# Side-Chain Swaps in a Nanobody Against a Sigma-70 Region 4 Protein

The target is the RNA polymerase sigma-70 region 4 domain-containing protein from Bacillaceae.

Target sequence: MTALEMLVKQTEYEVKTLDMILRLKRERKSLEDIAKEVGVSTTEVRIARPKGLERAKERLERYKRGLN

Starting nanobody, numbered sequentially along the chain like the target: QVQLVESGGGSVQAGGSLRLSCAASGNTDDIFAMGWFRQAPGKEREGVAALVVGSDYTYYADSVKGRFTVSLDNAKNTVYLQMNSLKPEDTALYYCAARTWFFLRGILSESSVNYWGQGTQVTVSA

Co-folded model of the target and the binder:
Amino acid sequence: MTALEMLVKQTEYEVKTLDMILRLKRERKSLEDIAKEVGVSTTEVRIARPKGLERAKERLERYKRGLN
Amino acid sequence: QVQLVESGGGSVQAGGSLRLSCAASGNTDDIFAMGWFRQAPGKEREGVAALVVGSDYTYYADSVKGRFTVSLDNAKNTVYLQMNSLKPEDTALYYCAARTWFFLRGILSESSVNYWGQGTQVTVSA
Repeated sequence: MTALEMLVKQTEYEVKTLDMILRLKRERKSLEDIAKEVGVSTTEVRIARPKGLERAKERLERYKRGLN
Repeated sequence: QVQLVESGGGSVQAGGSLRLSCAASGNTDDIFAMGWFRQAPGKEREGVAALVVGSDYTYYADSVKGRFTVSLDNAKNTVYLQMNSLKPEDTALYYCAARTWFFLRGILSESSVNYWGQGTQVTVSA
């Protein structure tokens, strides 16, 4: 697996995780419940923001373009 | 991509102070966290200090807590390491590091670093 392919996989996981956190926040679940369900720290739940998800998606698309 | 350029290294006597700077350029919006690592002769590279960009969260190795302060000038995309009460044991090559990855686990571990600077030497004489 190339370094770029590894970055793509890691960033896909990051996007998925941020999306799940933000969805559960919109459902008004507590930080503790979200952290438990997603498998992250309560601090990570707290700092997750829609802008952070959008930046991760943009980064993912750049990495994918590099694979061509 | 992201480029990191360190400056501020040098020689100082024990008890002295130095301030390291690291300017980031390129895709700097990608940066989630910035920090400093160091490698002394014959030792493994270790995390020294880190901060999460846009937040109050800072992290320090126990060996430097209370003596070193990491800070960020957002307008200049420049992270600083203020090193006070320097000891000979602080002698090392200091590297600026940037992490794009959102997660906090291993924030002082080199395995999570996406971009490295070239390093700047700090020498503390007895």

Every structure and every outcome below is computed, not measured, so all statements about binding are predictions.

## Round 1: asparagine for Asp30, arginine for Tyr57, lysine for Arg105

This round puts asparagine in place of Asp30 (CDR1), arginine in place of Tyr57 (CDR2) and lysine in place of Arg105 (CDR3). Computed binding goes down sharply, and the starting design stays the current lead.

In the lead, the binder's Asp30 lies against the target's Arg59 and forms a salt bridge with its Arg62. Tyr57 rests on the target's Thr43 and Ile47 and hydrogen-bonds to Arg46, while Arg105 makes only slight contact. The model can't place the variant with confidence, so its new contacts can't be read. A likely factor is charge: asparagine gives up the negative charge facing Arg62, and arginine at 57 brings a positive one towards Arg46. The three swaps are not separated.

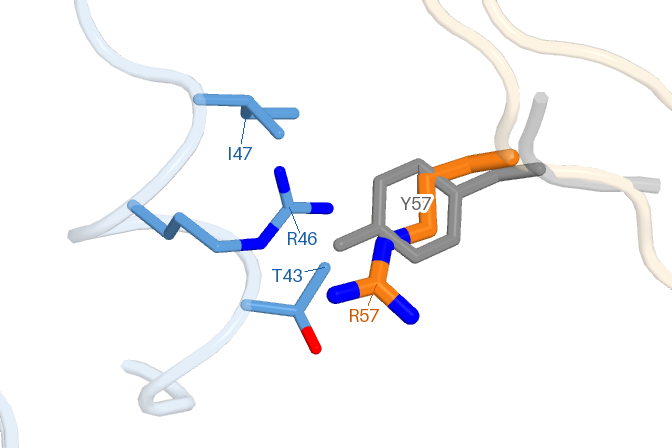
Arginine in place of the binder's Tyr57, near the target's Thr43, Arg46 and Ile47; old side chain gray, new one orange, target residues blue. These views use one predicted model apiece and draw its polar contacts as dashes; some don't hold up in repeat predictions, and the text doesn't count them.

## Round 2: tyrosine for Asp30, tyrosine for Asn114

Here tyrosine replaces both Asp30 in CDR1 and Asn114 in CDR3. The pair is predicted to diminish binding by a wide margin, so neither swap is kept.

Asn114 has little to lose, as it only grazes the target's Leu7. Asp30 has more: its salt bridge with the target's Arg62 needs a negative charge, and tyrosine is normally neutral. That loss probably contributes, but the variant has no trustworthy pose and the swaps came together, so the blame can't be divided.

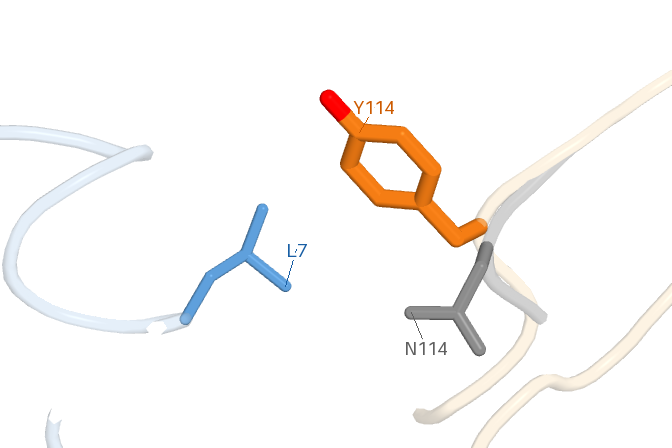
Tyrosine in place of the binder's Asn114, laid onto the earlier design's pose, with the target's Leu7.

## Round 3: glutamate for Asn27, asparagine for Trp101, asparagine for Phe103

The swaps are glutamate in place of Asn27 (CDR1) and asparagine in place of both Trp101 and Phe103 (CDR3). The modelled interaction gets much weaker, and the lead is unchanged.

Asn27 has no lasting contact with the target. The two aromatic residues do: Trp101 lies on the target's Glu14, and Phe103 covers Tyr13, Glu14, Thr17 and Val40. Asparagine is small and polar, so it probably can't replace that broad contact. The model finds no reliable placement for the variant, which leaves the effect of each swap unknown.

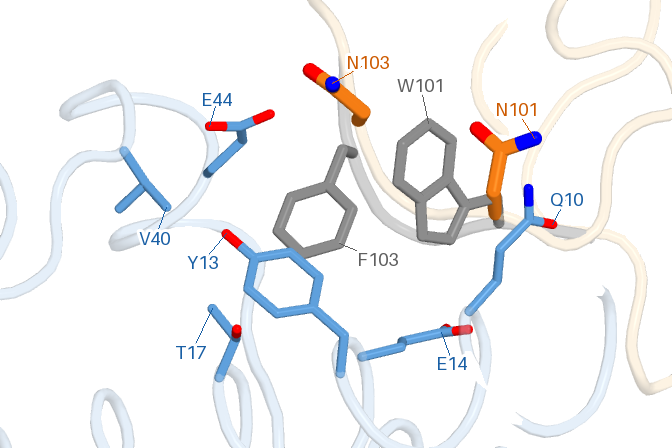
Asparagine in place of the binder's Trp101 and Phe103, laid onto the earlier design's pose, with the target's Gln10, Tyr13, Glu14, Thr17, Val40 and Glu44.

## Round 4: isoleucine for Leu104, asparagine for Arg105

Two neighbours in CDR3 change: isoleucine takes the place of Leu104, and asparagine that of Arg105. This variant is expected to be a weaker binder, though the drop is not among the largest. The lead holds.

Leu104 sits against the target's Thr43, Glu44 and Ile47, and its backbone hydrogen-bonds to Glu44. Arg105 only brushes Tyr13 and Glu44. Isoleucine is as greasy as leucine but branches closer to the backbone, so shape may matter here more than polarity. With no dependable pose for the variant, that remains a guess.

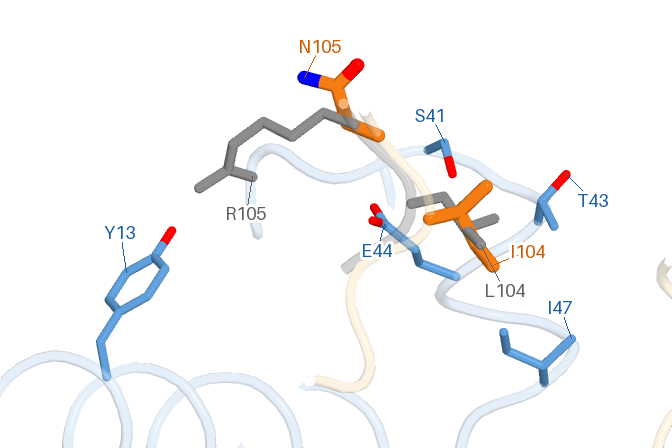
Isoleucine in place of the binder's Leu104 and asparagine in place of Arg105, with the target's Tyr13, Ser41, Thr43, Glu44 and Ile47.

## Round 5: threonine for Tyr57, isoleucine for Phe102

Now threonine stands in for Tyr57 in CDR2 and isoleucine for Phe102 in CDR3. Computed binding goes down plainly, and both swaps are dropped.

This time the variant's contacts can be read. Threonine at 57 keeps no lasting hold on the target, losing Thr43, Ile47 and the hydrogen bond to Arg46. Phe102 in the lead touches the target's Glu14, Leu18, Glu44, Ile47 and Ala48, and its backbone hydrogen-bonds to Glu14; isoleucine keeps only the packing on Glu14 and Leu18. Asp30 gains a hydrogen bond to the target's Tyr63, but this doesn't make up the difference. Both new side chains are smaller than the old, which probably explains much of the lost contact.

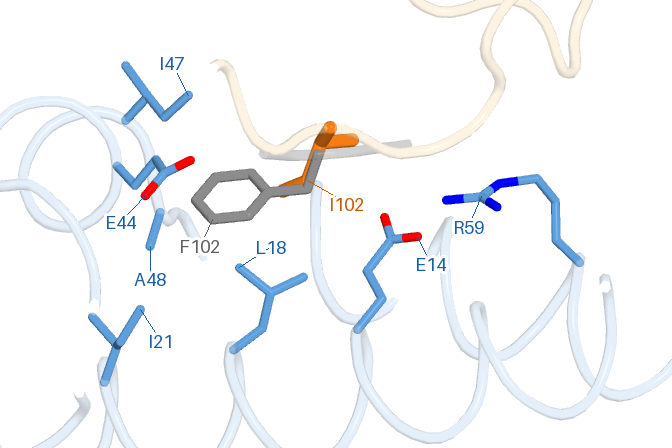
Isoleucine in place of the binder's Phe102, with the target's Glu14, Leu18, Ile21, Glu44, Ile47, Ala48 and Arg59.

## Round 6: tyrosine for Phe102, tryptophan for Phe103

This round keeps both positions aromatic: tyrosine in place of Phe102, tryptophan in place of Phe103. Even so, the predicted loss of binding is large, and the lead stays as it was.

Phe102 is in contact with the target's Leu18, Ile47 and Ala48, all nonpolar, as well as with Glu14 and Glu44. Tyrosine adds a polar hydroxyl to the ring, and this may be poorly tolerated in such a setting. Tryptophan is also bulkier than phenylalanine at 103. The model settles on no clear pose, so either swap, or both, could be at fault.

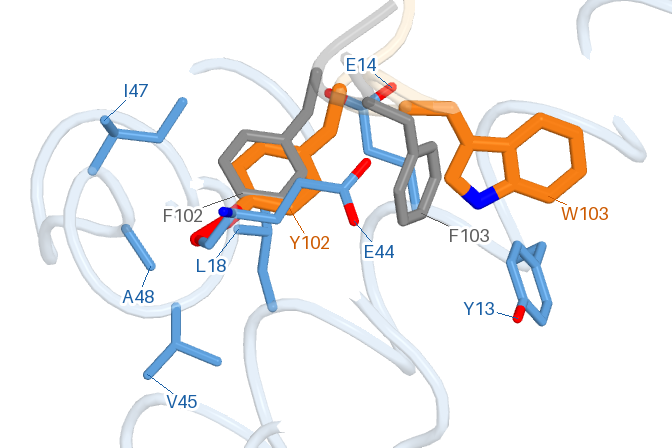
Tyrosine in place of the binder's Phe102 and tryptophan in place of Phe103, with the target's Tyr13, Glu14, Leu18, Glu44, Val45, Ile47 and Ala48.

## Round 7: tryptophan for Thr100, histidine for Phe102

Tryptophan replaces Thr100 and histidine replaces Phe102, both in CDR3. The modelled interaction becomes far weaker, so the lead carries on unchanged.

Thr100 is a small residue resting on the target's Arg59; tryptophan is much larger. At 102, histidine keeps a ring but makes it more polar, a doubtful match for the nonpolar target residues Leu18, Ile47 and Ala48. That mismatch is a reasonable suspect, though the variant's placement is too uncertain to show which swap matters more.

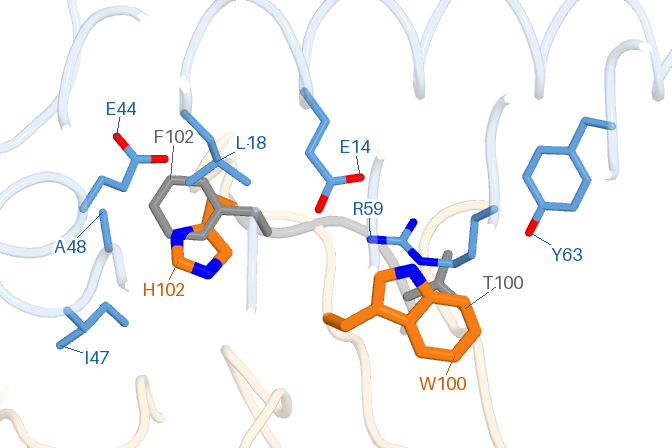
Tryptophan in place of the binder's Thr100 and histidine in place of Phe102, with the target's Glu14, Leu18, Glu44, Ile47, Ala48, Arg59 and Tyr63.

## Round 8: histidine for Arg99, glutamine for Trp101, glycine for Phe103

Three CDR3 residues change at once: histidine for Arg99, glutamine for Trp101 and glycine for Phe103. The variant is expected to be a much weaker binder, and nothing is carried forward.

Arg99 makes no steady contact in the lead. Trp101 and Phe103 do, on the target's Glu14 and on its Tyr13, Glu14, Thr17 and Val40 respectively. Glycine has no side chain to make such contacts, so the loss at 103 likely hurts. No confident structure emerges to test this.

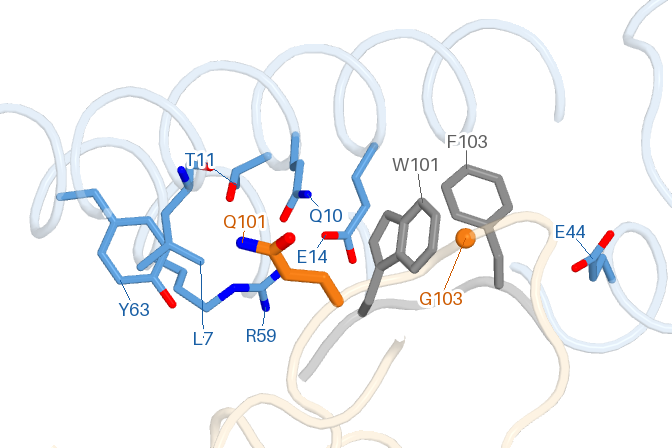
Glutamine in place of the binder's Trp101 and glycine in place of Phe103, laid onto the earlier design's pose, with the target's Leu7, Gln10, Thr11, Glu14, Glu44, Arg59 and Tyr63.

## Round 9: glutamine for Tyr57, arginine for Phe103

Glutamine takes the place of Tyr57 in CDR2, and arginine that of Phe103 in CDR3. The pair is predicted to boost binding by a large margin. Both swaps are kept, and this variant becomes the current lead.

Gln57 still touches the target's Thr43 and hydrogen-bonds to Arg46, giving up only Ile47. Arg103 forms a salt bridge with the target's Glu44, hydrogen-bonds to Tyr13 and to the backbone of Gly39, and stays against Val40. There are costs: Thr100 loses its packing on Arg59, Trp101 shifts from Glu14 to Gln10 and Tyr13, and Phe102 loses its backbone hydrogen bond to Glu14. The new positive charge beside Glu44 is the likeliest source of the gain, but the swaps are not tested apart.

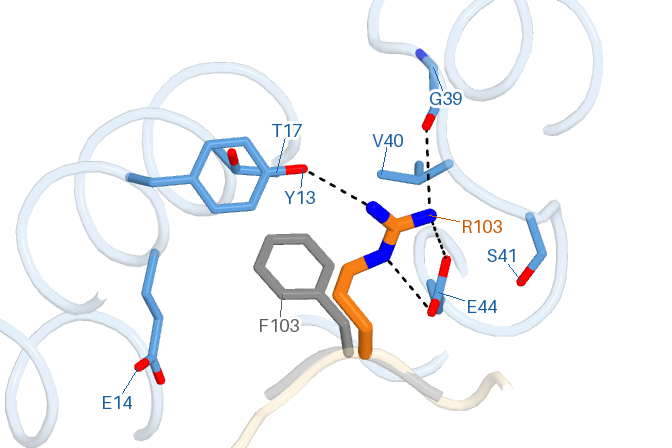
Arginine in place of the binder's Phe103, with the target's Tyr13, Glu14, Thr17, Gly39, Val40, Ser41 and Glu44.

## Round 10: glutamine for Val53, phenylalanine for Gln57, tyrosine for Arg103

The swaps are glutamine in place of Val53 and phenylalanine in place of Gln57, both in CDR2, plus tyrosine in place of Arg103. Computed binding falls steeply, and the lead from the previous round remains.

Val53 has no steady contact to lose. Phenylalanine at 57 can't make a side-chain hydrogen bond to the target's Arg46, as glutamine does. Tyrosine at 103 lacks the positive charge that pairs with Glu44, and this is probably part of the problem. The variant's pose is unreliable, so the three effects stay tangled.

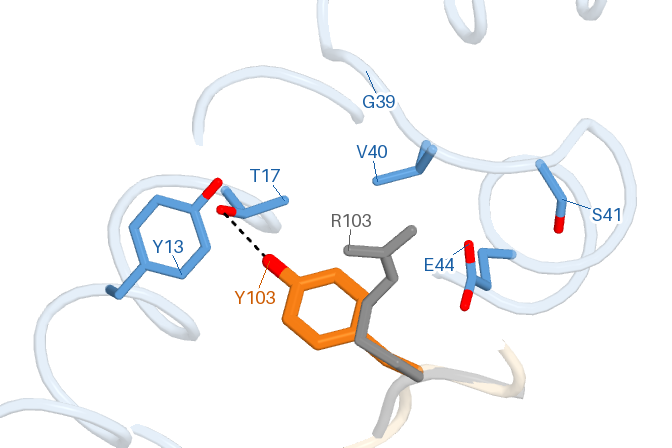
Tyrosine in place of the binder's Arg103, with the target's Tyr13, Thr17, Gly39, Val40, Ser41 and Glu44.

## Round 11: arginine for Gln57, threonine for Arg105

Arginine replaces Gln57, and threonine replaces Arg105. The modelled interaction gets weaker, by a plain rather than a large step, and the lead is retained.

Here the contacts are informative. Position 105 merely grazes the target's Glu44 before and after. Arginine at 57 still rests on Thr43, but the hydrogen bond to the target's Arg46 is gone and two positive charges now sit close together. Their repulsion is the most plausible reason for the drop, although threonine at 105 may add to it.

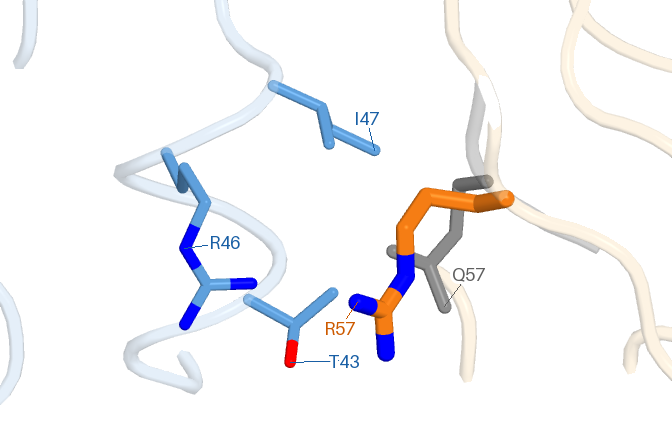
Arginine in place of the binder's Gln57, with the target's Thr43, Arg46 and Ile47.

## Round 12: histidine for Arg99, valine for Thr100, isoleucine for Trp101

Three neighbours in CDR3 change together: histidine for Arg99, valine for Thr100 and isoleucine for Trp101. This variant is expected to be a stronger binder, by a plain margin. All three swaps are carried forward in the new lead.

Residue 99 has no steady contact either way. The backbone of Val100 now hydrogen-bonds to the target's Arg59, and Ile101 keeps Gln10 but lets go of Tyr13. Nearby, Phe102 regains its backbone hydrogen bond to Glu14 and its packing on Glu44 and Ile47, while losing Tyr13 and Thr17. Arg103 gives up its hydrogen bond to Tyr13. The recovered contacts of Phe102 perhaps outweigh these losses, but no single swap can claim the credit.

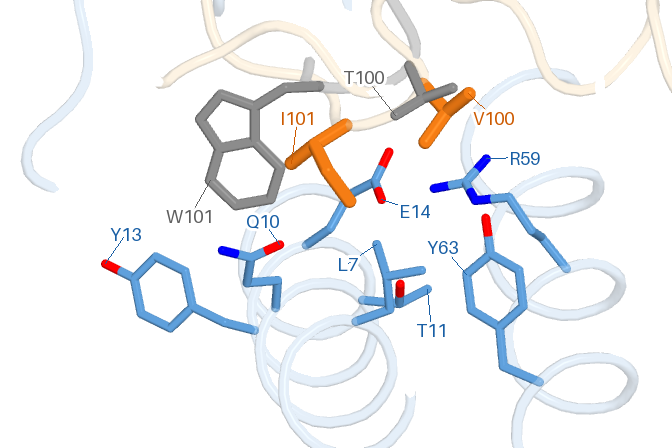
Valine in place of the binder's Thr100 and isoleucine in place of Trp101, with the target's Leu7, Gln10, Thr11, Tyr13, Glu14, Arg59 and Tyr63.

## Round 13: leucine for Phe32, glutamate for Arg103, tyrosine for Arg105

Leucine replaces Phe32 in CDR1, while glutamate and tyrosine replace Arg103 and Arg105 in CDR3. Predicted binding drops a long way, and the lead doesn't change.

Phe32 sits on the target's Ile47. Both arginines now make only light contact with Glu44, yet glutamate at 103 reverses the charge there and sets negative near negative. That repulsion probably counts against the variant, whose pose can't be trusted in detail.

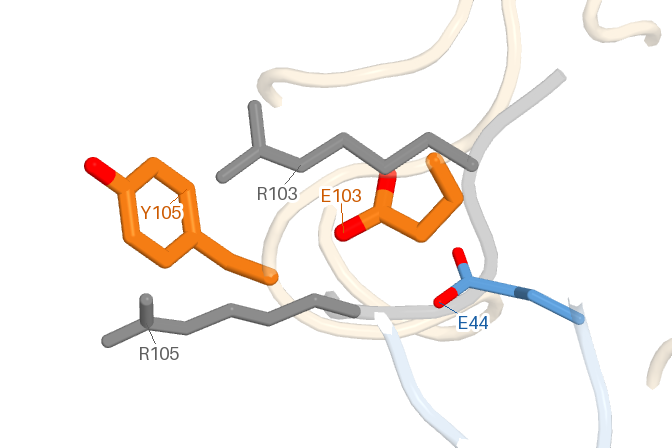
Glutamate in place of the binder's Arg103 and tyrosine in place of Arg105, laid onto the earlier design's pose, with the target's Glu44.

## Round 14: serine for Gln57, tryptophan for Val100, asparagine for Ile101

Serine takes over from Gln57, tryptophan from Val100 and asparagine from Ile101. The variant is predicted to bind much more weakly, so the lead stands.

Gln57 lies on the target's Thr43, Val100 offers its backbone to Arg59, and Ile101 covers part of Gln10. Serine is shorter than glutamine and may not reach as far. The other two swaps could matter just as much, and without a confident pose the contacts don't settle it.

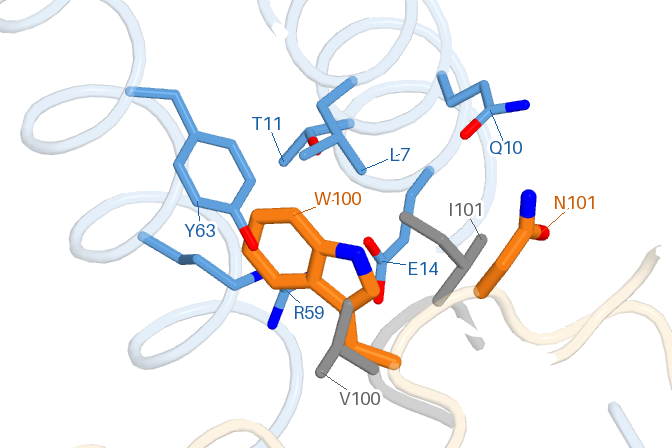
Tryptophan in place of the binder's Val100 and asparagine in place of Ile101, laid onto the earlier design's pose, with the target's Leu7, Gln10, Thr11, Glu14, Arg59 and Tyr63.

## Round 15: proline for Phe102, proline for Leu104

Proline goes in at two CDR3 positions, replacing Phe102 and Leu104. Computed binding collapses, and the lead is untouched.

Both residues combine side-chain packing with a backbone hydrogen bond: Phe102 to the target's Glu14, Leu104 to its Glu44. Proline has a constrained backbone with no N–H, so it probably disturbs this stretch as well as removing the larger side chains. The two positions are not separated.

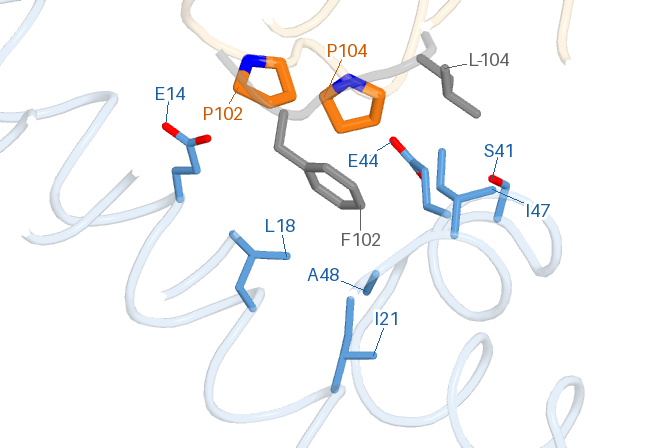
Proline in place of the binder's Phe102 and Leu104, laid onto the earlier design's pose, with the target's Glu14, Leu18, Ile21, Ser41, Glu44, Ile47 and Ala48.

## Round 16: alanine for Asp30, asparagine for Tyr59, tyrosine for Asn114

Alanine replaces Asp30, asparagine replaces Tyr59 in CDR2, and tyrosine replaces Asn114. The modelled interaction is far weaker, and none of the swaps survives.

Tyr59 and Asn114 touch the target only lightly, at Thr43 and Leu7. Asp30 still holds its salt bridge with Arg62, and alanine has no charge to offer in return. This is the most likely weak point, though the uncertain pose can't confirm it.

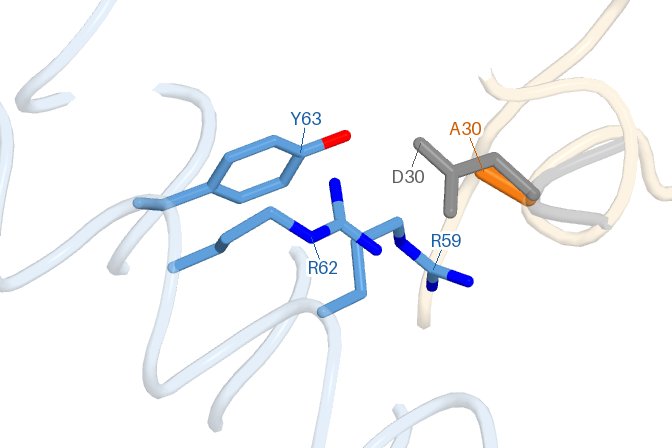
Alanine in place of the binder's Asp30, laid onto the earlier design's pose, with the target's Arg59, Arg62 and Tyr63.

## Round 17: valine for Phe32, asparagine for Arg103, isoleucine for Leu104

Valine stands in for Phe32, asparagine for Arg103 and isoleucine for Leu104. The trio is expected to be a much weaker binder, leaving the lead in place.

Valine is smaller than phenylalanine and probably covers less of the target's Ile47. Asparagine removes the positive charge near Glu44, and isoleucine alters the shape of a residue that packs on Thr43 and Glu44. No firm pose is available to rank these effects.

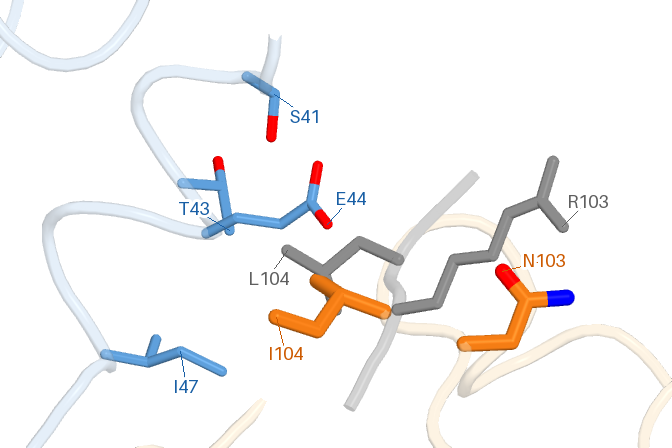
Asparagine in place of the binder's Arg103 and isoleucine in place of Leu104, with the target's Ser41, Thr43, Glu44 and Ile47.

## Round 18: tyrosine for Gln57, isoleucine for His99, glutamine for Ile101

Tyrosine returns in place of Gln57, isoleucine replaces His99, and glutamine replaces Ile101. Predicted binding again goes down by a large amount, and the lead is kept.

His99 makes no steady contact, and tyrosine at 57 was present in the starting design. Glutamine at 101 swaps a greasy side chain for a polar one, which may weaken the packing on the target's Gln10. The contacts don't fully explain so large a fall.

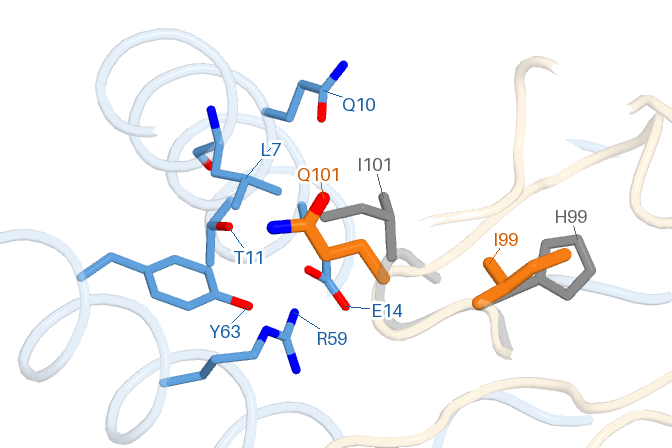
Isoleucine in place of the binder's His99 and glutamine in place of Ile101, laid onto the earlier design's pose, with the target's Leu7, Gln10, Thr11, Glu14, Arg59 and Tyr63.

## The final design

The best design overall is the lead from round 12. It carries glutamine at 57, histidine at 99, valine at 100, isoleucine at 101 and arginine at 103, and is predicted to bind far more strongly than the starting nanobody.

Final sequence: QVQLVESGGGSVQAGGSLRLSCAASGNTDDIFAMGWFRQAPGKEREGVAALVVGSDQTYYADSVKGRFTVSLDNAKNTVYLQMNSLKPEDTALYYCAAHVIFRLRGILSESSVNYWGQGTQVTVSA

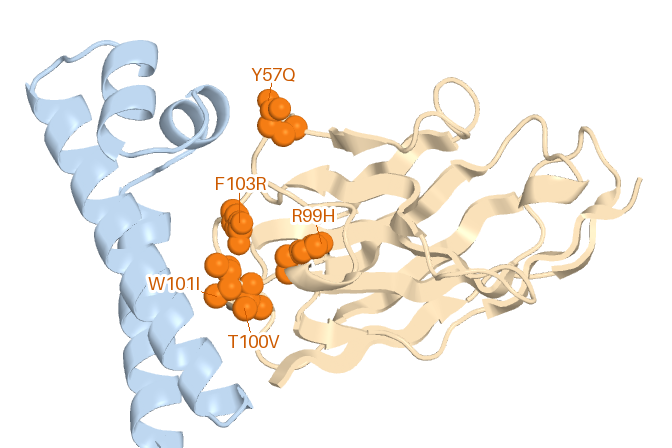
The whole final complex, target pale blue and binder pale orange, with the side chains that differ from the start as orange spheres.

## What this target wants from a binder

The predictions favor a CDR3 centred on Phe102 and Leu104. Position 102 calls for phenylalanine: isoleucine, tyrosine, histidine and proline all accompany losses. Position 104 favors leucine over isoleucine or proline. Both residues also hydrogen-bond through their backbones, to the target's Glu14 and Glu44, so proline looks like a poor choice there.

At 103, near Glu44, the models favor arginine. Variants with a neutral or negative residue in its place do worse, always alongside other swaps. At 101, tryptophan and isoleucine both appear in leads, while asparagine and glutamine appear only in weaker variants. Position 100 works through its backbone in the final design; threonine and valine are accepted, and tryptophan fares badly in company.

In CDR1, a negative charge at 30 suits the target's Arg59 and Arg62, and an aromatic ring at 32 suits Ile47. In CDR2, glutamine at 57 is favored beside Thr43, and arginine there is best avoided because the target's Arg46 is close. The final model also shows the binder's Asp56 in a salt bridge with Arg46, a contact worth keeping.

Most swaps were tried in groups, so these are preferences rather than proofs. The clearest general lesson is to match charge with opposite charge, keep the greasy CDR3 residues greasy, and change the central contacts sparingly.